User: The target is an XdhC-CoxI domain-containing protein from Chloroflexota.

Target sequence: MGKLYEEFRDRIEQERGIAIATVVRGAAHVGTKLLIYPDASSQGTLGSPQLDQQVIGDAMRAIWSGVASTHTYNLEPDSQAIEVFIEGFPHRQN

Starting minibinder: MSKEEKELYKFLLKIFRKKFPNVSEEELKKIALILAFSPLFRYVLEKLAKKDPKYKKAIDFLKKMFKKLRKSPTIGYGIPQDIFDEVLKILESQ

In silico complex, binder last:
Amino acid sequence: MGKLYEEFRDRIEQERGIAIATVVRGAAHVGTKLLIYPDASSQGTLGSPQLDQQVIGDAMRAIWSGVASTHTYNLEPDSQAIEVFIEGFPHRQN
Amino acid sequence: MSKEEKELYKFLLKIFRKKFPNVSEEELKKIALILAFSPLFRYVLEKLAKKDPKYKKAIDFLKKMFKKLRKSPTIGYGIPQDIFDEVLKILESQ
Repeated sequence: MGKLYEEFRDRIEQERGIAIATVVRGAAHVGTKLLIYPDASSQGTLGSPQLDQQVIGDAMRAIWSGVASTHTYNLEPDSQAIEVFIEGFPHRQN
Repeated sequence: MSKEEKELYKFLLKIFRKKFPNVSEEELKKIALILAFSPLFRYVLEKLAKKDPKYKKAIDFLKKMFKKLRKSPTIGYGIPQDIFDEVLKILESQ
């Protein structure tokens, strides 16, 4: 986690817009993180491309609104829903 | 889950059980997990531990980001205000 956290910290201190998503339930590795930039690029993975893509969309909206919330994703009908906590941090307007 | 995240989770959950005996165990665990995994919360704790004067700005940032959101069937759930207020009390007593 060190590189993702350090990038997050640097972006927060520079107020340059960023989101971070953390799996909190429903996946093999709770605590897994994805870092999302305002241009929709990302670092890391939450374990599947399908989940990452959906989370990126929600995370970009979270950057704009500057809120933190938990989102629920159902990727497979016979699997437990995946809960992801998304923290959005807008850039400073100057 | 890192060792530091696990210890923070256990610490928060112990306090929450004592302060909020009428809130379900399941909800308290979810809130403690969200905070233990939150990079923003980690950032605040690091500023406090280092006695960095930016700690007050970091707490203000945390307040803006972790507001309770109205529930919806498809959107996540924020941290209840009374529980978040207890967390703030702990942070500000440092």

All structures and outcomes here are computed, not measured.

True or false: relative to the starting design, L33K is predicted to favor binding.

Advisor: False; predicted binding is about the same. Binder Leu33, in helix 2, rests against target Val24. Lysine only grazes that valine, and binder Phe66 loses its contact with target Ala68, so neither contact seems essential. The starting sequence remains the working design.

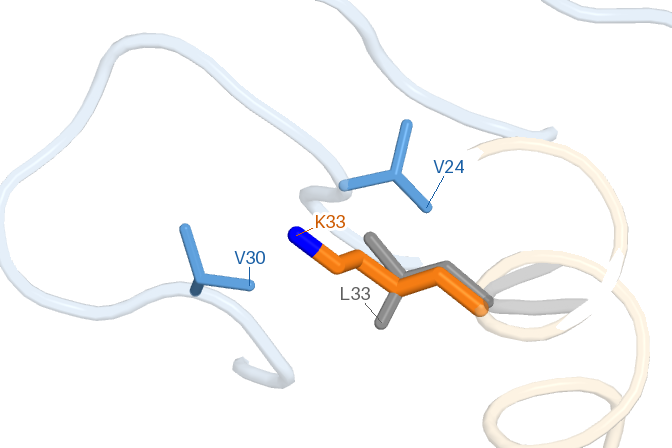
L33K near target Val24 and Val30, with the old side chain gray, the new one orange and target residues blue. The close-ups each come from a single predicted structure, whose polar contacts are dashed; the description keeps to bonds found in a majority of the models.

User: Classify the predicted effect of E5A+G76S on binding as increased, decreased, or unchanged.

Advisor: Decreased, so both are dropped. Alanine cannot keep the salt bridge from binder Glu5 to target Lys33, while serine adds a side chain where the binder's loop residue Gly76 skims target Ser69 and Thr70. This design cannot be placed reliably on the target, and either replacement could be responsible.

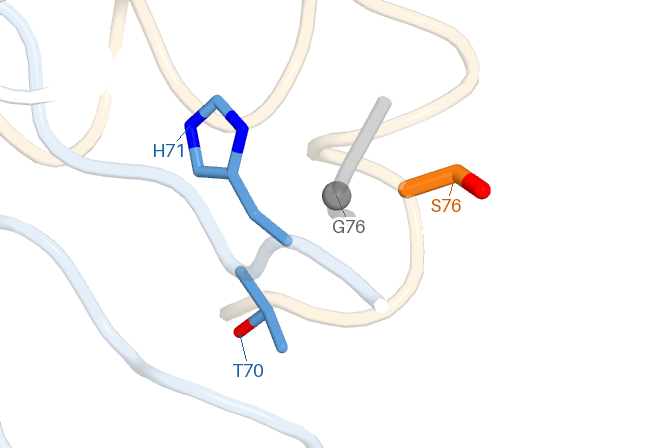
G76S near target Thr70 and His71, with the variant laid onto the earlier pose.

User: Quick sanity check on F37E: gain, loss, or wash?

Advisor: A large predicted loss, and it is discarded. Binder Phe37, in helix 2, lies against target Thr22, Val30 and Gly31 and makes a backbone hydrogen bond to target Lys33. With glutamate, no dependable arrangement emerges, plausibly because burying a charge on this mostly nonpolar patch is costly.

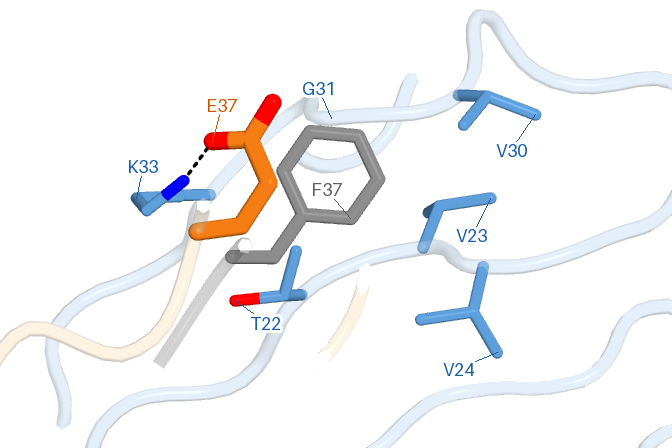
F37E beside target Thr22, Val24, Val30, Gly31 and Lys33.

User: Is F37L a gain-of-affinity replacement?

Advisor: Yes, predicted affinity improves. Leucine keeps the contacts with target Thr22 and Gly31 and the backbone bond to Lys33, giving up Val30. A smaller hydrophobic side chain may fit more comfortably, though the contacts alone do not explain the gain. F37L joins the working design.

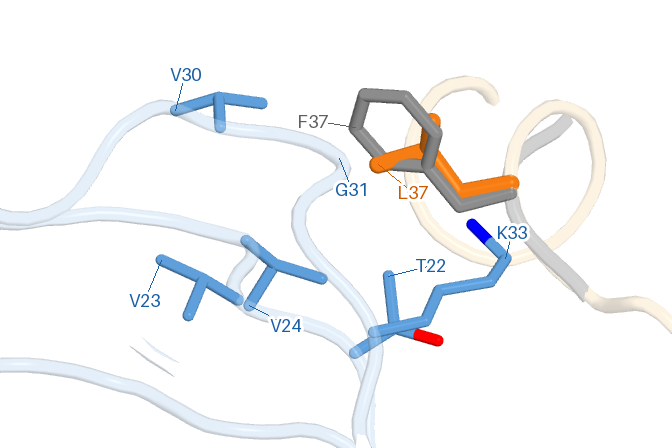
F37L beside target Thr22, Val24, Val30, Gly31 and Lys33.

User: Is the L33I+L69Q design predicted to bind more strongly?

Advisor: Yes, it is expected to bind more strongly, and both replacements carry forward. Binder Ile33 only brushes target Val24, and Gln69 in helix 4 gives up leucine's packing against target Ala68 and Ser69. Binder Met65 shifts from target Gly66 and Val67 to Gly88. Glutamine may suit a more exposed position, but neither replacement can be credited alone.

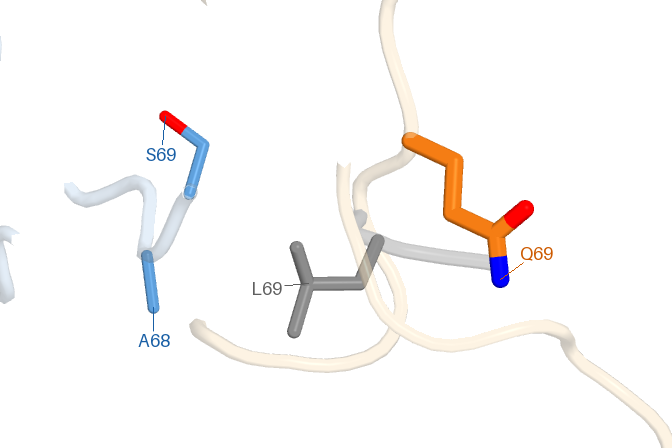
L69Q beside target Ala68 and Ser69.

User: Is binding worse or better with S38A+K54M?

Advisor: Neither; modelled binding is unchanged. At binder loop position 38, alanine keeps serine's contact with target Phe85 but loses its hydrogen bond to Glu87. Binder Met54 leans on target Glu13, which lysine hardly reaches, and binder Met65 moves from target Gly88 to Val67. These effects may be small or may cancel. The pair is not kept.

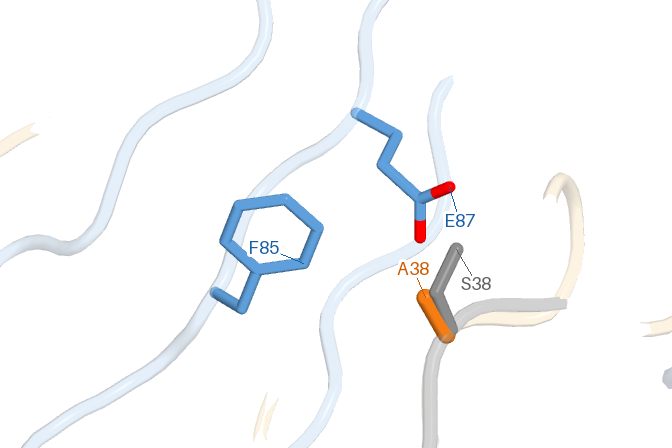
S38A beside target Phe85 and Glu87.

User: True or false: relative to the working design, K30R+M65Q would favor binding.

Advisor: False; computed binding is unaffected, so the working design stands. Binder Lys30 sits near the like charge of target Arg25, whereas Arg30 has no stable partner. Binder Met65 has a backbone hydrogen bond with target Ala68 and nestles against Ala68, Glu87, Gly88 and Phe89; glutamine merely grazes target Gly66.

Binder Phe66 and Tyr77 also lose contacts, but new hydrogen bonds may compensate: binder Met1, Lys68 and Gly76 reach the backbone of target Val30, Gly66 and Ala68, respectively.

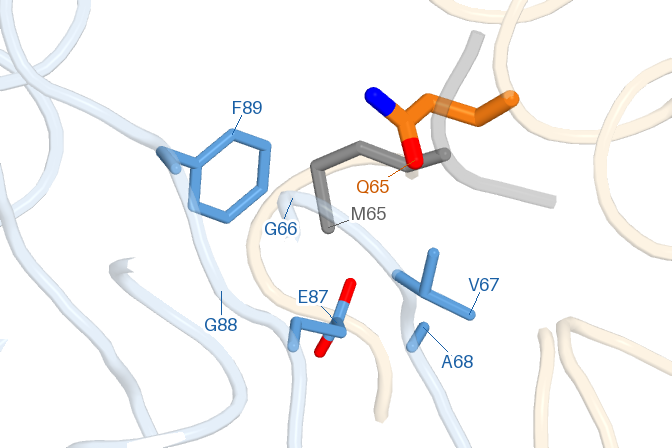
M65Q among target Gly66, Val67, Ala68, Glu87, Gly88 and Phe89.

User: Does P39G+F61I leave binding increased, decreased, or unchanged?

Advisor: Increased, by prediction. Binder Pro39, in helix 3, sits against target Tyr5, Phe8, Ile20 and Lys33. Glycine trades that packing for a backbone hydrogen bond to target Glu87, plausibly using the amide hydrogen that proline lacks. Binder Phe61 lightly touches target Ile12, and isoleucine skims both Ile12 and Phe89.

Binder Met1 also gains a backbone bond with target Val30, and binder Met65 meets target Val67. The replacements' separate contributions are unknown, and both enter the working design.

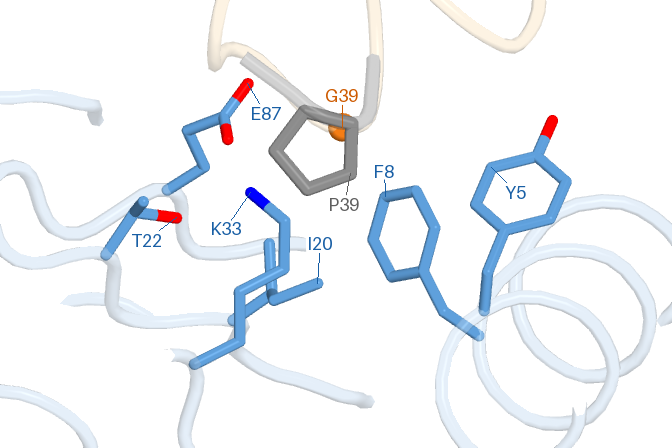
P39G among target Tyr5, Phe8, Ile20, Lys33 and Glu87.

User: Quick check on K57E: gain, loss, or wash?

Advisor: A predicted wash. Binder Lys57, in helix 4, forms a salt bridge with target Glu15, while glutamate finds no lasting contact. The bridge seems to add little, perhaps because water competes for both charges. Lysine stays.

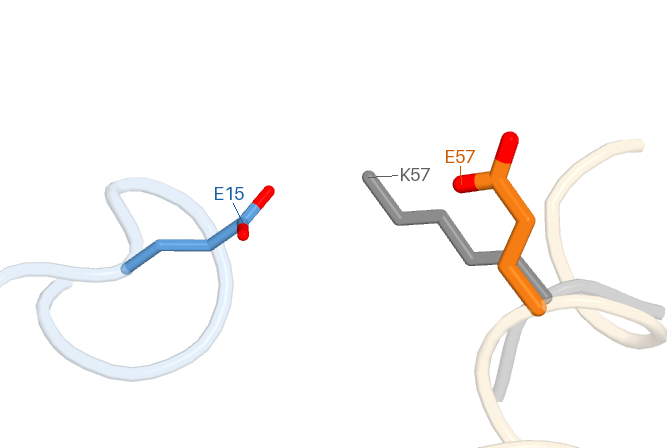
K57E near target Glu15.

User: Does I34P+Y43I bring a gain of affinity?

Advisor: No, it sharply reduces predicted affinity and is rejected. Binder Tyr43, in helix 3, lies along target Arg9, Ile12 and Glu13 and hydrogen-bonds to Glu13. Isoleucine keeps the backbone bond to target Tyr5 and contacts Tyr5, Phe8, Arg9 and Ile12, but loses Glu13.

Binder Pro34 touches target Phe85 as Ile34 does, yet proline may strain helix 2. Either change could do the damage, which a new salt bridge from binder Glu46 to target Arg9 does not offset.

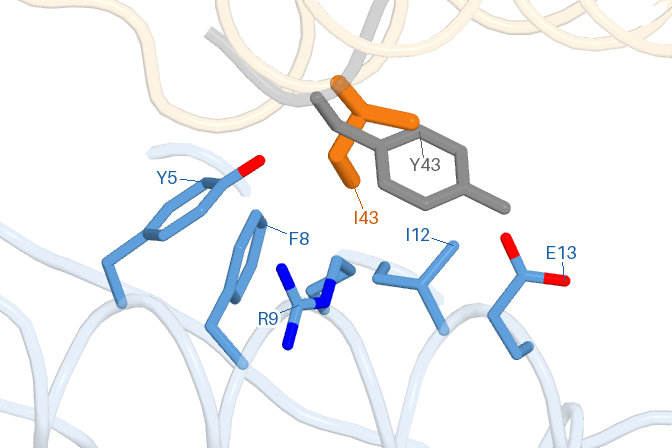
Y43I beside target Tyr5, Phe8, Arg9, Ile12 and Glu13.

User: Is the I75Q design predicted to bind more strongly?

Advisor: No, its predicted binding is comparable. The binder's loop residue Ile75 brushes target Ala68 and Ser69, while glutamine makes backbone hydrogen bonds to target Ser69 and His71. These may only repay the cost of shedding water. Isoleucine is retained.

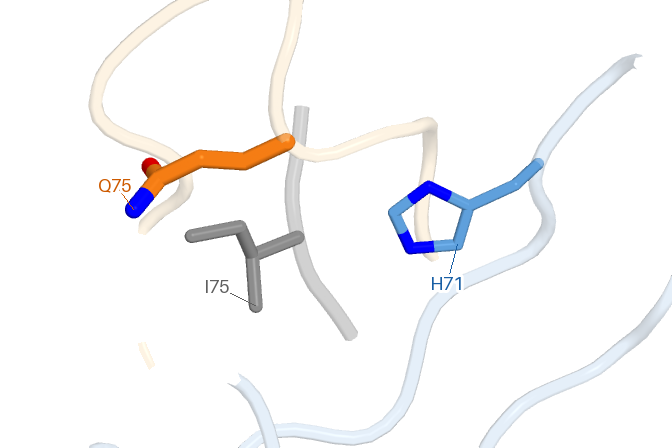
I75Q near target His71, with the old binder laid onto the new pose.

User: Is binding worse or better with K54R?

Advisor: Neither, as modelled. Binder Lys54, in helix 4, scarcely reaches target Glu13, whereas arginine forms a salt bridge with it. Binder Glu46 also pairs with target Arg9, but binder Met65 loses its packing against target Val67 and Ala68, which may cancel any benefit. The replacement is set aside.

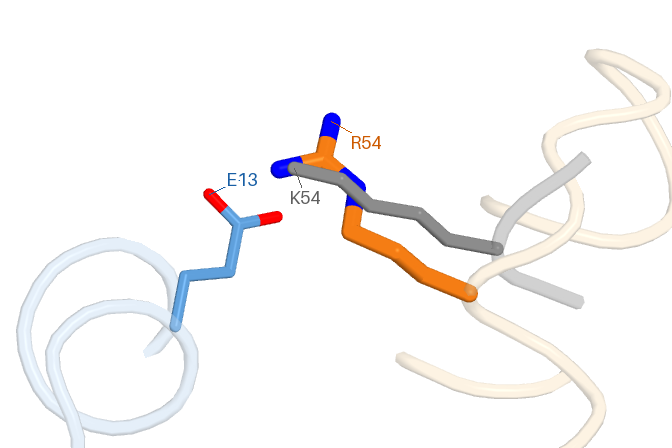
K54R near target Glu13.

User: True or false: relative to the working design, K30S would favor binding.

Advisor: False; binding is expected to be unaffected. Binder Lys30, in helix 2, has only a glancing contact with target Arg25, and serine has no steady one. Any repulsion removed is probably too weak to matter, and lysine remains.

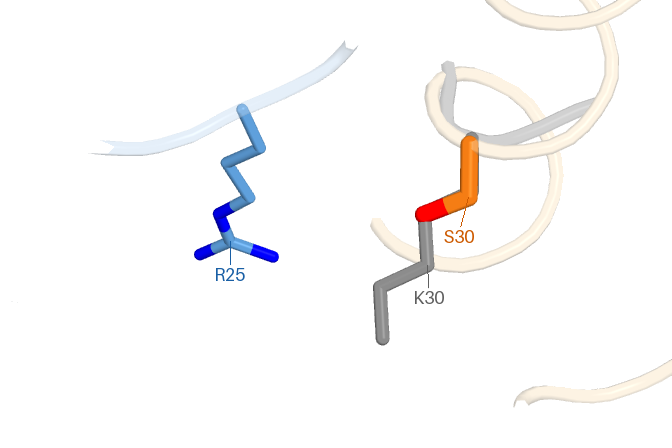
K30S near target Arg25.

User: Classify the effect of K54E+I61L on binding as increased, decreased, or unchanged.

Advisor: Unchanged in the prediction. Binder Glu54 loses lysine's faint contact with target Glu13. Binder Leu61 settles against target Phe89, where isoleucine only skims Ile12 and Phe89. Both helix 4 positions seem tolerant, though opposing effects could be hidden. Neither replacement is adopted.

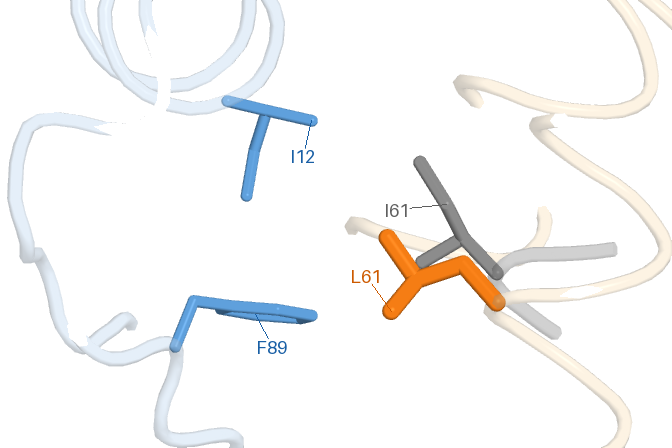
I61L beside target Ile12 and Phe89.

User: Sanity check on Y77F: gain, loss, or wash?

Advisor: A computed wash. The binder's loop residue Tyr77 rests on target Phe85 and hydrogen-bonds to Glu87. Phenylalanine lacks the hydroxyl and holds neither contact. A new salt bridge from binder Glu46 to target Arg9 may compensate, or the loop may contribute little. Tyrosine stays.

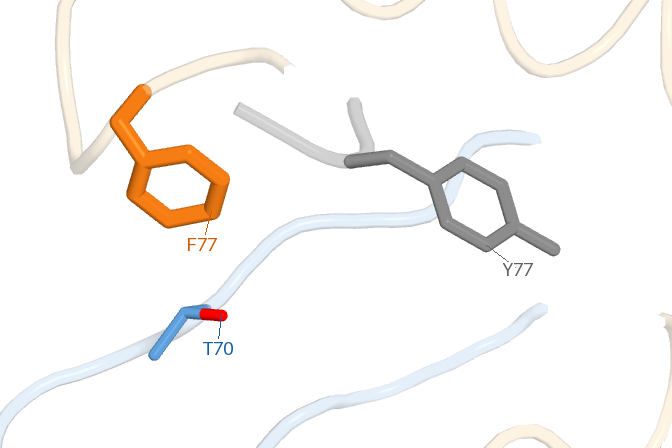
Y77F near target Thr70, with the old binder laid onto the new pose.

User: Is E5L+S38F a gain-of-affinity pair?

Advisor: No, predicted affinity falls steeply. The binder sits differently on the target, and its Leu5 loses glutamate's slight contact with target Lys33. Binder Phe38 exchanges serine's hydrogen bond to target Glu87 for a backbone bond to Lys33. Since the design with Ala38 tolerates losing that bond, the ring's bulk is a plausible cause, though E5L may contribute. Both are dropped.

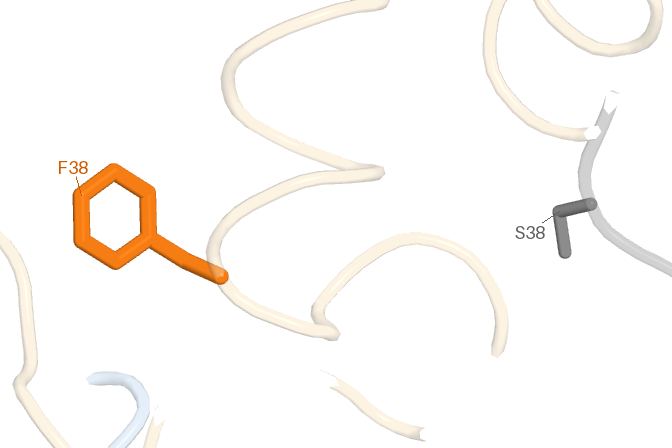
S38F with the old binder laid onto the new pose and no target residue close enough to draw.

User: Which design is best overall, and what does this target want from a binder?

Advisor: The best carries L33I+F37L+P39G+F61I+L69Q. It is predicted to bind far better than the start, with a confidently modelled interface.

Final sequence: MSKEEKELYKFLLKIFRKKFPNVSEEELKKIAIILALSGLFRYVLEKLAKKDPKYKKAIDILKKMFKKQRKSPTIGYGIPQDIFDEVLKILESQ

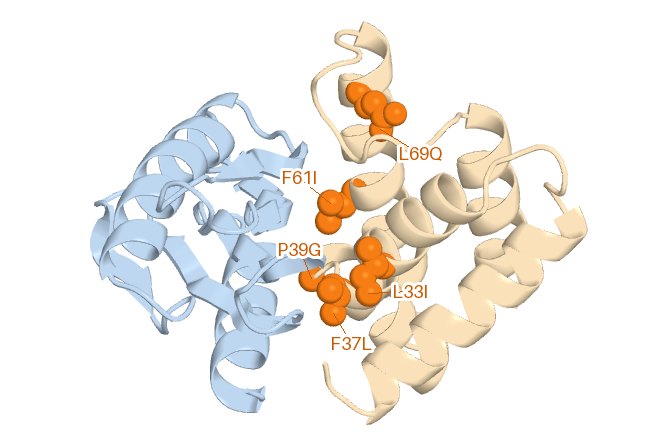
The final complex, with the target pale blue, the binder pale orange and side chains that differ from the start as orange spheres.

The predictions favor a hydrophobic residue at binder position 37, leucine over phenylalanine, against target Thr22, Val24 and Gly31. They also favor designs with small residues just after it: binder Ser38 and the backbones of Gly39 and Leu40 all hydrogen-bond to target Glu87, although Gly39 is tested only alongside Ile61.

Nonpolar side chains cover the target's strands, with binder Ile34 on target Phe85 and binder Leu40 and Met65 on target Phe89. Along the target's helix, binder Tyr43 supplies both a ring and a hydrogen bond to target Glu13, binder Lys47 pairs with that same glutamate, and binder Arg42 and Glu46 meet target Tyr5.

The changes tried at binder positions 30, 54, 57, 75 and 77 leave predicted binding much the same. The predictions argue against glutamate at binder position 37 and, on paired evidence only, against proline at 34, a bulky ring at 38, isoleucine at 43 and a nonpolar replacement for Glu5.